# Mutating a nanobody against the archaeal protein ENI78_03255

The target is the UPF0248 protein ENI78_03255, from Archaea.

Target sequence: MVKGIKNGSYMVKKLLDELRWHPEKSLEDVEIVYLHRGAPDDRKTVKATEVKRFDRGYFVLLHHGREVYIPYHRVLEIRRGEKVLYRKKS

Starting nanobody, numbered sequentially along the chain: QVQLQESGGGLVQAGGSLRLSCAASGTTLSGYAVGWYRQAPGKERELVAGITSSRSTIYADSVKSRFTISRDNAKNTVYLQMNSLKPEDTAVYYCAAMLESSSGKFYWGQGTQVTVSS

A model of the two together, with the target as the first chain:
Amino acid sequence: MVKGIKNGSYMVKKLLDELRWHPEKSLEDVEIVYLHRGAPDDRKTVKATEVKRFDRGYFVLLHHGREVYIPYHRVLEIRRGEKVLYRKKS
Amino acid sequence: QVQLQESGGGLVQAGGSLRLSCAASGTTLSGYAVGWYRQAPGKERELVAGITSSRSTIYADSVKSRFTISRDNAKNTVYLQMNSLKPEDTAVYYCAAMLESSSGKFYWGQGTQVTVSS
């Protein structure tokens, strides 16, 4: 269920689509940091290449064979290598 | 190995319509995202429209409301309906397929020429 800041969620999805659909650049070296309560600093980082699919309001990961749905509004940062491409504003 | 073949290109007058087809062989497209891209002389290849395996779509701003991407998994084919064509739509159109687990590998067709005369 998509909730929270509309503009931030739109920007996250738009950026991930631009990266994913780019004809010459891959998702290699792209990392997504998202809010995950209980993890260190309430954050978790995944490689974009580990994402099973990017849907309208969330992206999907596999964790021990189970689908886990991460809403775009939980994304805190997207980076390629050391370059920050997106950082959520407070 | 995925092999893609575009068809439906040609010469058309401005304001006209064309329907491009991208037929796949060597695998089924049901697990793939598929995009239509275009490249005009002297320009970089650009995304025109994309459709995921769940039929979520994306369009370049320059073609919104004029172009429609669709897929028919039973026919293993993806279509691009192009209406209200303009001379600036003139380009070679390519389809590309990529797996949902996006390692970034694209499988490209050979392209089909679309020429829009004024």
């Amino acid at each position: 269920m998509v909730k929270g800041i509309k503009n931030g969620s739109y920007m996250v999805k738009k950026l991930l689509d631009e990266l994913r659909w780019h004809p010459e650049k891959s998702l290699e070296d792209v990392e997504i940091v998202y809010l995950h309560r209980g993890a260190p600093d309430d954050r978790k980082t995944v490689k974009a290449t580990e994402v099973k699919r990017f849907d309208r309001g969330y992206f999907v990961l596999l964790h021990h064979g189970r689908e886990v749905y991460i809403p775009y509004h939980r994304v805190l940062e997207i980076r390629r290598g050391e370059k920050v491409l997106y950082r959520k504003k407070s | 190995q995925v092999q893609l073949q575009e068809s439906g290109g040609g010469l058309v007058q401005a304001g006209g319509s064309l329907r491009l087809s991208c037929a796949a062989s060597g695998t089924t497209l049901s697990g793939y995202a598929v995009g239509w891209y275009r490249q005009a002389p002297g320009k970089e290849r650009e995304l025109v429209a994309g459709i995921t395996s769940s039929r979520s779509t994306i369009y370049a701003d320059s073609v919104k409301s004029r172009f429609t991407i669709s897929r028919d998994n039973a026919k293993n084919t993806v279509y691009l309906q192009m209406n209200s064509l303009k001379p600036e739509d003139t380009a070679v159109y390519y389809c590309a397929a990529m797996l949902e687990s996006s390692s970034g590998k694209f499988y490209w067709g050979q392209g089909t020429q679309v020429t829009v005369s004024s």

Every structure and outcome here reflects how a prediction model sees the interface, and none comes from an experiment.

## p.Met98Phe, p.Ser101Gly and p.Phe106Trp

In the binder's CDR3, Met98 rests on target Trp21, Ser101 grazes target Val51 and Lys52, and Phe106 lies against target Pro23. Predicted binding is essentially unchanged, so the starting nanobody remains the working design.

Phe98 keeps the contact with target Trp21, Gly101 stays peripheral, and Trp106 spreads over target Trp21, His22 and Pro23. The larger rings seem to fit, but the extra coverage brings no net gain.

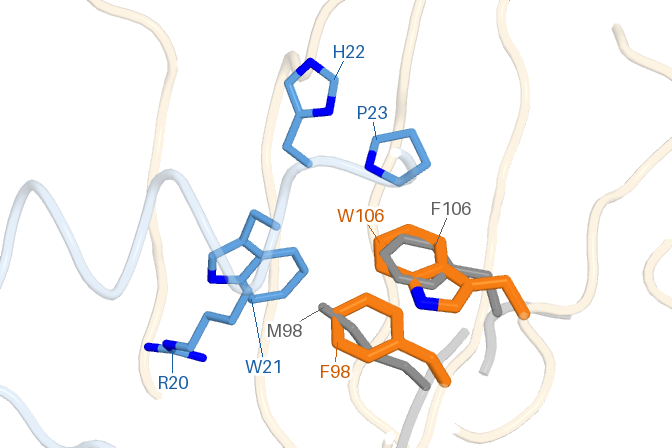
Binder mutations p.Phe106Trp and p.Met98Phe, with old side chains in gray, new ones in orange, and target Arg20, Trp21, His22 and Pro23 in blue. These views use one predicted model apiece and draw its polar contacts as dashes; the text counts only contacts that most of the models share.

## p.Thr52Ile, p.Ser54Leu and p.Ser103Phe

Three small polar binder residues become hydrophobic. In CDR2, Thr52 brushes target Arg20 and Trp21 and Ser54 brushes target Asp55, while Ser103 in CDR3 skims target Ser26 and Thr49. The variant underperforms badly in silico.

It cannot be placed reliably on the target, so there are no new contacts to read. Greasy side chains may suit this largely polar rim poorly.

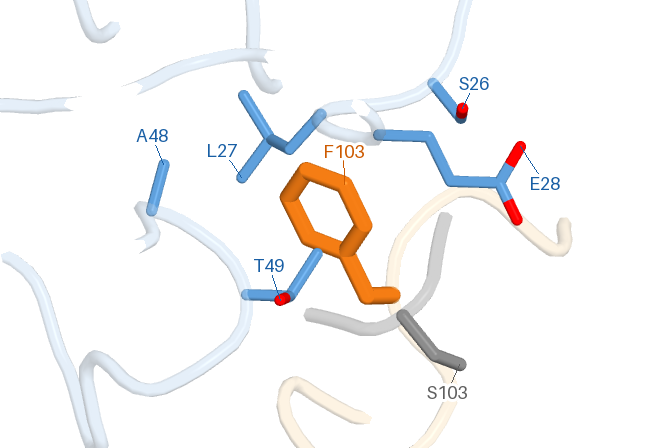
Binder p.Ser103Phe, laid onto the earlier design's pose, near target Ser26, Leu27, Glu28 and Thr49.

## p.Gly50Ile and p.Ile58Val

In the binder's CDR2, Gly50 just reaches target Trp21, and Ile58 leans on target Asp17 and Trp21. With both mutated, predicted binding is weaker.

Binder Ile50 and Phe106 now meet target Trp21, but Val58 and framework Leu47 no longer do. Bulk at position 50 may disturb the tryptophan's seat, or valine may be too short to line it.

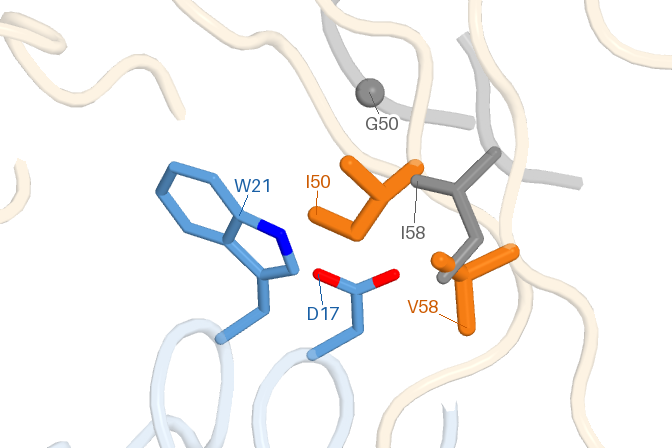
Binder p.Ile58Val and p.Gly50Ile beside target Asp17 and Trp21.

## p.Val34Thr, p.Gly35Ala and p.Ile58Met

Binder Val34 and Gly35, in CDR1, have only glancing contact with target Trp21, whereas Ile58 sits against both that ring and target Asp17. These mutations are expected to hurt considerably.

No dependable pose emerges to explain why. An added methyl at position 35 or a flexible methionine at 58 could distort the surface that receives the tryptophan.

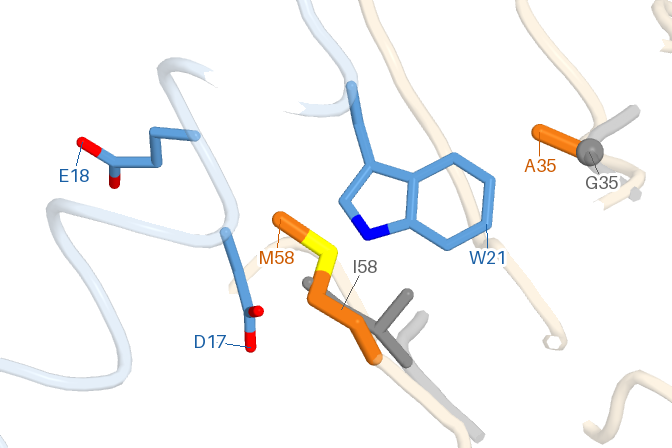
Binder p.Ile58Met and p.Gly35Ala with target Asp17, Glu18 and Trp21.

## p.Thr52Tyr and p.Ser102Arg

Binder Thr52 lies at the edge of target Arg20 and Trp21, and binder Ser102 grazes target Thr49. This variant outperforms the starting nanobody in silico and becomes the working design, carrying both mutations forward.

Tyr52 lies against target Trp21 and Arg53, and hydrogen-bonds to Trp21 and the backbone of target Phe54. Binder Ser54 also picks up target Arg53, and binder Glu100 meets target Lys52. Since Arg102 remains marginal, the likelier contributor is the tyrosine, whose ring and hydroxyl reach farther than threonine can, though the pair is not separated.

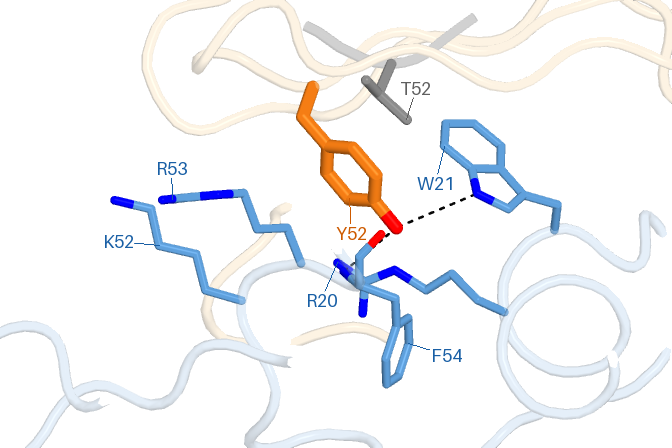
Binder p.Thr52Tyr among target Arg20, Trp21, Arg53 and Phe54.

## p.Ile51Gln and p.Ser103Gln

Binder Ile51 hardly contacts target Trp21. Binder Ser103, in the working design, hydrogen-bonds to target Arg20 and pairs backbone to backbone with target Thr49. Two glutamines reduce predicted binding.

Gln51 stays marginal, while Gln103 loses the serine's bonds and only skims target Glu28 and Thr49. Binder Glu100 also leaves target Lys52. A looser CDR3 probably outweighs gains in CDR2, such as a hydrogen bond from Ser54 to target Asp55.

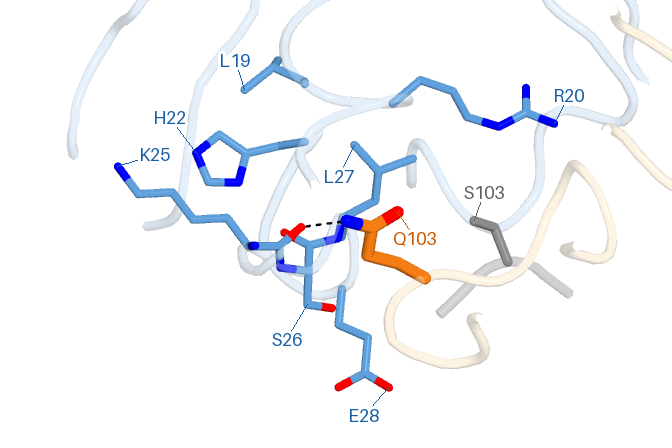
Binder p.Ser103Gln near target Arg20, Ser26, Leu27 and Glu28.

## p.Tyr52Thr, p.Gly104Arg and p.Phe106Trp

Binder Tyr52 engages target Trp21, Arg53 and Phe54. In CDR3, Gly104 has no stable partner, and Phe106 now only skirts target Arg20 through Pro23. Predicted binding is weaker for this combination.

Thr52 retains only faint contacts, and the neighboring packing against target Lys52 and Arg53 disappears. Arg104 merely brushes target Ser26 and Glu28, while Trp106 meets target Trp21. Losing the tyrosine plausibly costs more than the other mutations return.

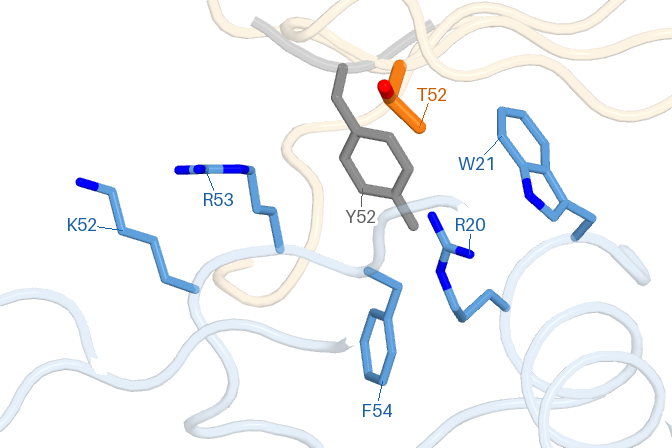
Binder p.Tyr52Thr with target Arg20, Trp21, Arg53 and Phe54.

## p.Val34Glu, p.Ile51Asp and p.Ser101Thr

Binder Val34 and Ile51 scarcely reach target Trp21, and binder Ser101 grazes target Thr49. In silico, the variant underperforms the working design.

Thr101 meets target Lys52 as binder Glu100 lets go. The binder gains hydrogen bonds to target Asp17 and Arg20 but loses its packing against target Arg53. Positions 34 and 51 usually face a nanobody's core, so burying acids there may be the larger problem.

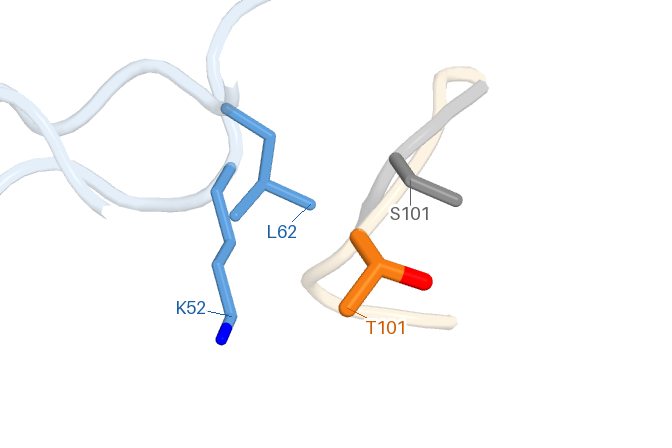
Binder p.Ser101Thr beside target Lys52 and Leu62.

## p.Ile51Tyr and p.Ser56Ala

In the binder's CDR2, Ile51 is on the fringe of target Trp21, and Ser56 hydrogen-bonds to target Asp55. The pair of mutations is expected to hurt.

Tyr51 adds no contact, and Ala56 has no lasting partner. Binder Tyr52 exchanges target Arg53 for Asp17 and Arg20, and binder Ser54 and Glu100 lose their packing. The missing hydroxyl at 56 could be responsible, as could crowding at 51.

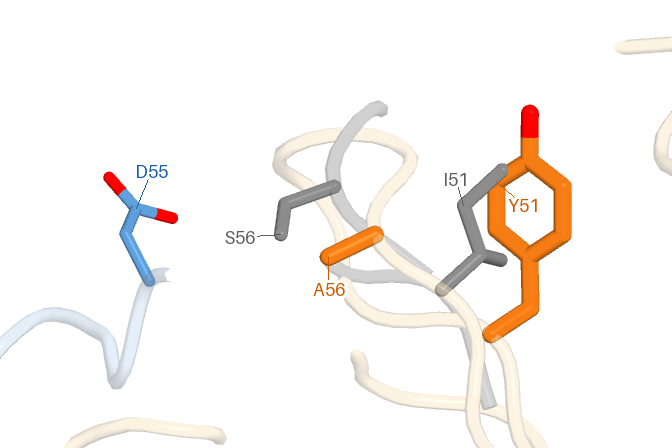
Binder p.Ser56Ala and p.Ile51Tyr with target Asp55.

## p.Val34Leu, p.Tyr52Lys and p.Glu100Asp

Binder Val34 brushes target Trp21, Tyr52 holds target Trp21, Arg53 and Phe54, and Glu100 rests against target Lys52. Predicted binding is sharply reduced.

The pose moves, with Leu34 still marginal and Asp100 disengaged. Lys52 of the binder keeps the bond to the target's Phe54 backbone but brings its positive charge near target Lys13 and Arg20. Repulsion and the lost ring probably outweigh a new salt bridge from binder Asp61 to target Lys14.

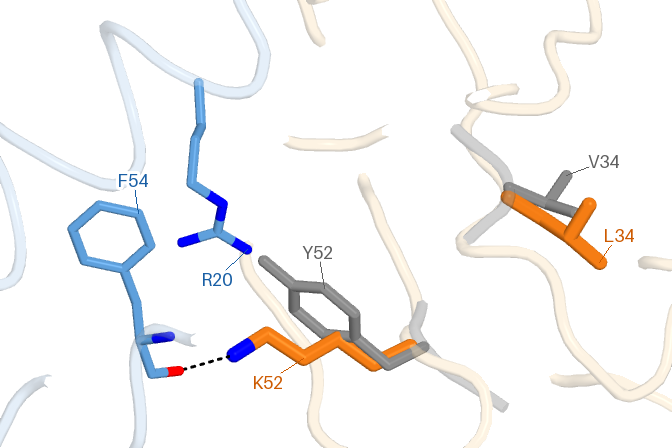
Binder p.Tyr52Lys and p.Val34Leu near target Arg20 and Phe54, with the old binder laid onto the new pose.

## p.Tyr52Thr, p.Ser103Gly and p.Phe106Trp

Binder Tyr52 hydrogen-bonds to target Trp21 and Phe54, and Ser103 to target Arg20 and Thr49, while Phe106 skims target Arg20 through Pro23. The variant underperforms in silico.

Thr52 and Gly103 keep only light contacts. Trp106 reaches target Trp21, but binder Met98 slips off it, and packing against target Lys52 and Arg53 is lost. A larger ring at 106 apparently cannot make up for weakening both loops.

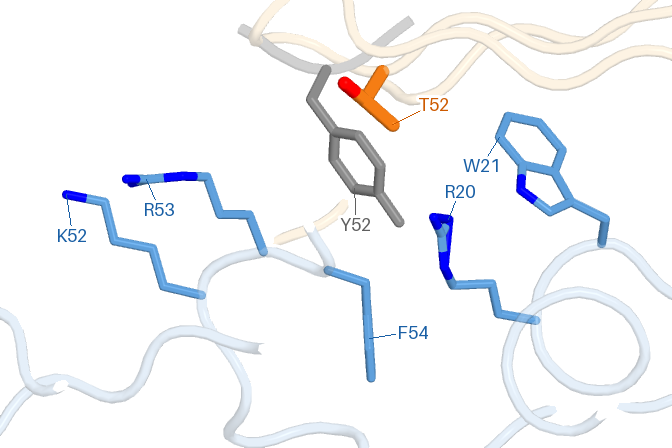
Binder p.Tyr52Thr alongside target Arg20, Trp21 and Lys52 through Phe54.

## p.Tyr52Phe and p.Ile58Tyr

Both binder residues flank target Trp21, with Tyr52 hydrogen-bonding to it and Ile58 also touching target Asp17. Predicted binding is far weaker after the two mutations.

The variant has no trustworthy pose. Phenylalanine lacks tyrosine's hydrogen-bonding hydroxyl, and a ring at 58 may crowd the target helix, but either change could dominate.

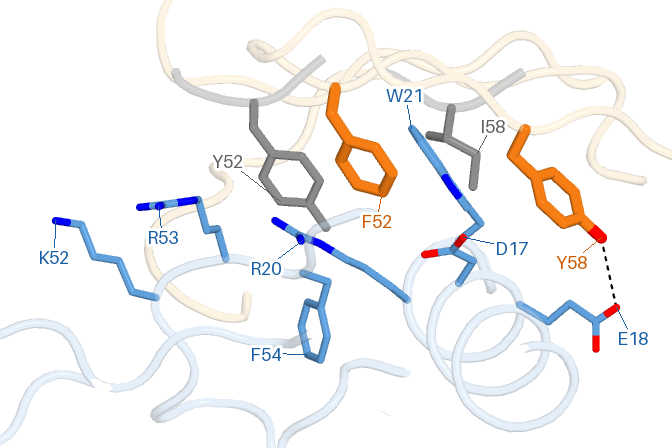
Binder p.Tyr52Phe and p.Ile58Tyr around target Asp17, Trp21, Arg53 and Phe54.

## p.Ser56Asp, p.Met98Trp and p.Gly104Arg

Binder Ser56 hydrogen-bonds to target Asp55, Met98 lies against target Arg20 and Trp21, and Gly104 has no regular partner. Predicted binding is improved, and all three mutations enter the working design.

In a shifted pose, Asp56 forms salt bridges with target Lys13 and Arg56, and Trp98 covers target Arg20 and Trp21. Arg104 hydrogen-bonds to the target backbone at Arg20, His22 and Lys25 and rests along target Arg20 and Leu27. Binder Tyr52 now engages target Asp17 and Arg20, while packing against target Lys52 and Arg53 is given up.

Arginine is well suited to the carbonyls exposed where a helix ends, and aspartate complements the basic patch. Both plausibly help, although no mutation is tested alone.

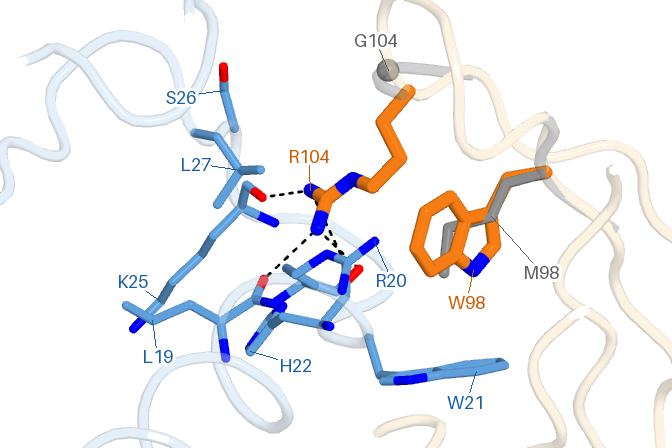
Binder p.Gly104Arg and p.Met98Trp near target Arg20, Trp21, His22, Lys25 and Leu27, with the old binder laid onto the new pose.

## p.Tyr52Thr, p.Ser54Thr and p.Phe106Trp

Binder Tyr52 now hydrogen-bonds to target Asp17 and Trp21 and leans on target Arg20. Binder Ser54 is unengaged, and Phe106 sits on target Pro23. This variant underperforms by a wide margin in silico.

Thr52 keeps only nonpolar contact with target Trp21, Thr54 stays free, and Trp106 spans target Trp21 and Pro23. Binder Trp98 and Arg104 both lose target Arg20, which suggests that the tyrosine helps position that arginine for CDR3.

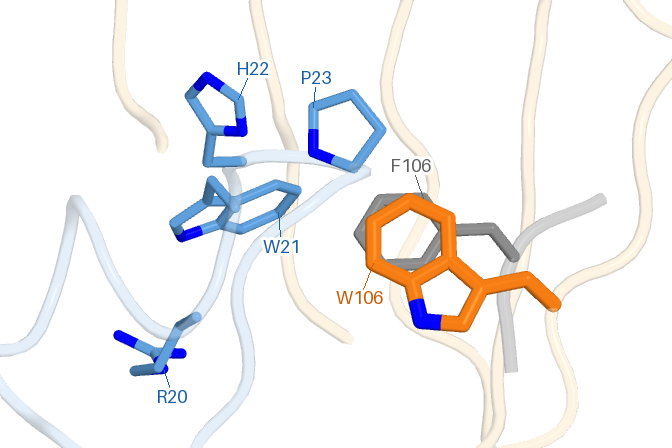
Binder p.Phe106Trp beside target Arg20, Trp21, His22 and Pro23.

## p.Glu100Asp, p.Arg104Leu and p.Phe106Ser

In the binder's CDR3, Glu100 grazes target Arg20, Arg104 grips the target backbone at Arg20, His22 and Lys25, and Phe106 covers target Pro23. Together, the mutations are expected to hurt severely.

The binder shifts, with Leu104 only brushing target Ser26 and Ser106 out of contact. Asp100 gains a backbone hydrogen bond to target Arg20 and framework Arg45 meets target Pro23, but binder Asp56 loses target Lys13. The likely costs are arginine's hydrogen-bond donors and the ring against the proline.

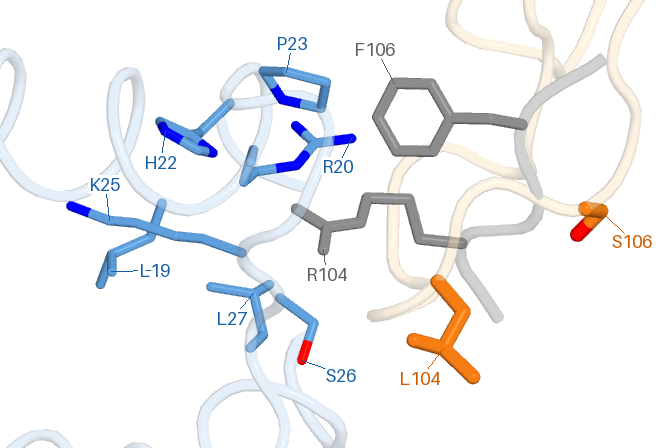
Binder p.Arg104Leu and p.Phe106Ser with target Arg20, His22, Pro23, Lys25 and Ser26.

## p.Tyr52Thr and p.Phe106Trp

Binder Tyr52 ties together target Asp17, Arg20 and Trp21, while Phe106 rests on target Pro23. With just these two mutations, predicted binding is much weaker.

Thr52 touches only target Trp21, and Trp106 lies over target His22 and Pro23. Binder Trp98 and Arg104 again lose their packing against target Arg20, and binder Asp56 leaves target Lys13 and sits near the like charge of target Asp55. Because Trp106 was tolerated in the first variant, albeit in different company, losing the tyrosine is the more probable cause.

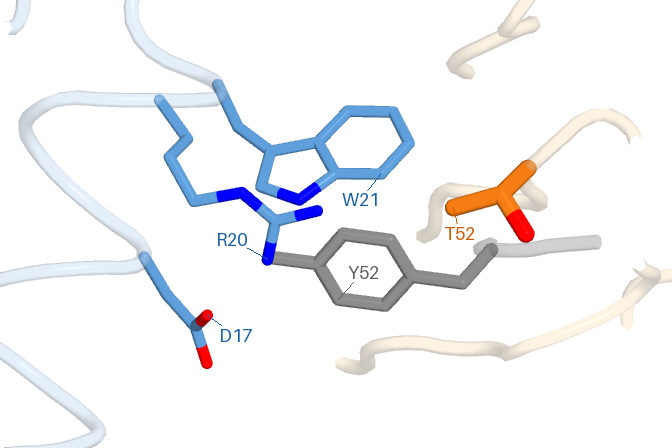
Binder p.Tyr52Thr with target Asp17, Arg20 and Trp21.

## The design with p.Thr52Tyr, p.Ser56Asp, p.Met98Trp, p.Ser102Arg and p.Gly104Arg

The best design overall carries these five mutations. It far outperforms the starting nanobody in silico, although its predicted interface is only moderately confident.

Final sequence: QVQLQESGGGLVQAGGSLRLSCAASGTTLSGYAVGWYRQAPGKERELVAGIYSSRDTIYADSVKSRFTISRDNAKNTVYLQMNSLKPEDTAVYYCAAWLESRSRKFYWGQGTQVTVSS

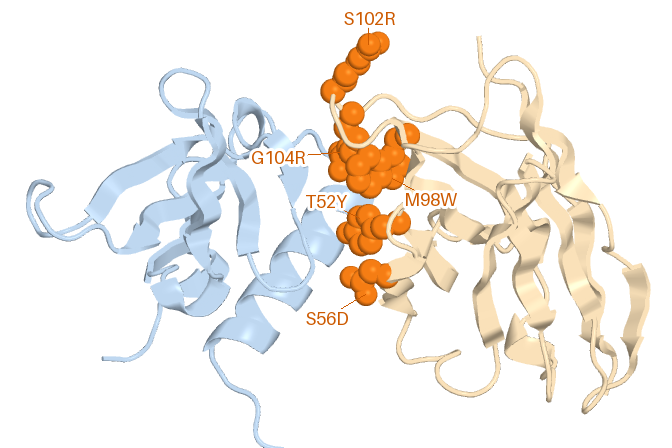
The whole final complex, with the target in pale blue, the binder in pale orange and the side chains that differ from the start as orange spheres.

## What this target wants from a binder

The predictions favor a hydrophobic seat for target Trp21, lined by binder Ala33, Leu47, Ile58 and a large nonpolar residue at 98. Binder Tyr37 hydrogen-bonds to that tryptophan's backbone and joins binder Phe106 and Trp108 in an aromatic surface for target Pro23.

Around this core, they favor tyrosine at binder position 52, offering both a ring and a hydroxyl to target Asp17, Arg20 and Trp21. They also favor an acid at 56 for target Lys13 and Arg56, and arginine at 104 for the backbone at the helix end. Those two arrive together with Trp98, and Arg104 makes little contact in an earlier variant with Thr52, so context probably matters. Binder Arg102 has no evident role.

Every variant that replaces binder Tyr52 underperforms in silico, as does every one that alters binder Val34, Ile51 or Ile58, always alongside other mutations. With the same caveat, the predictions discourage positive charge at 52, hydrophobic replacements for the binder's small polar rim residues, and removing the arginine at 104 together with the ring at 106.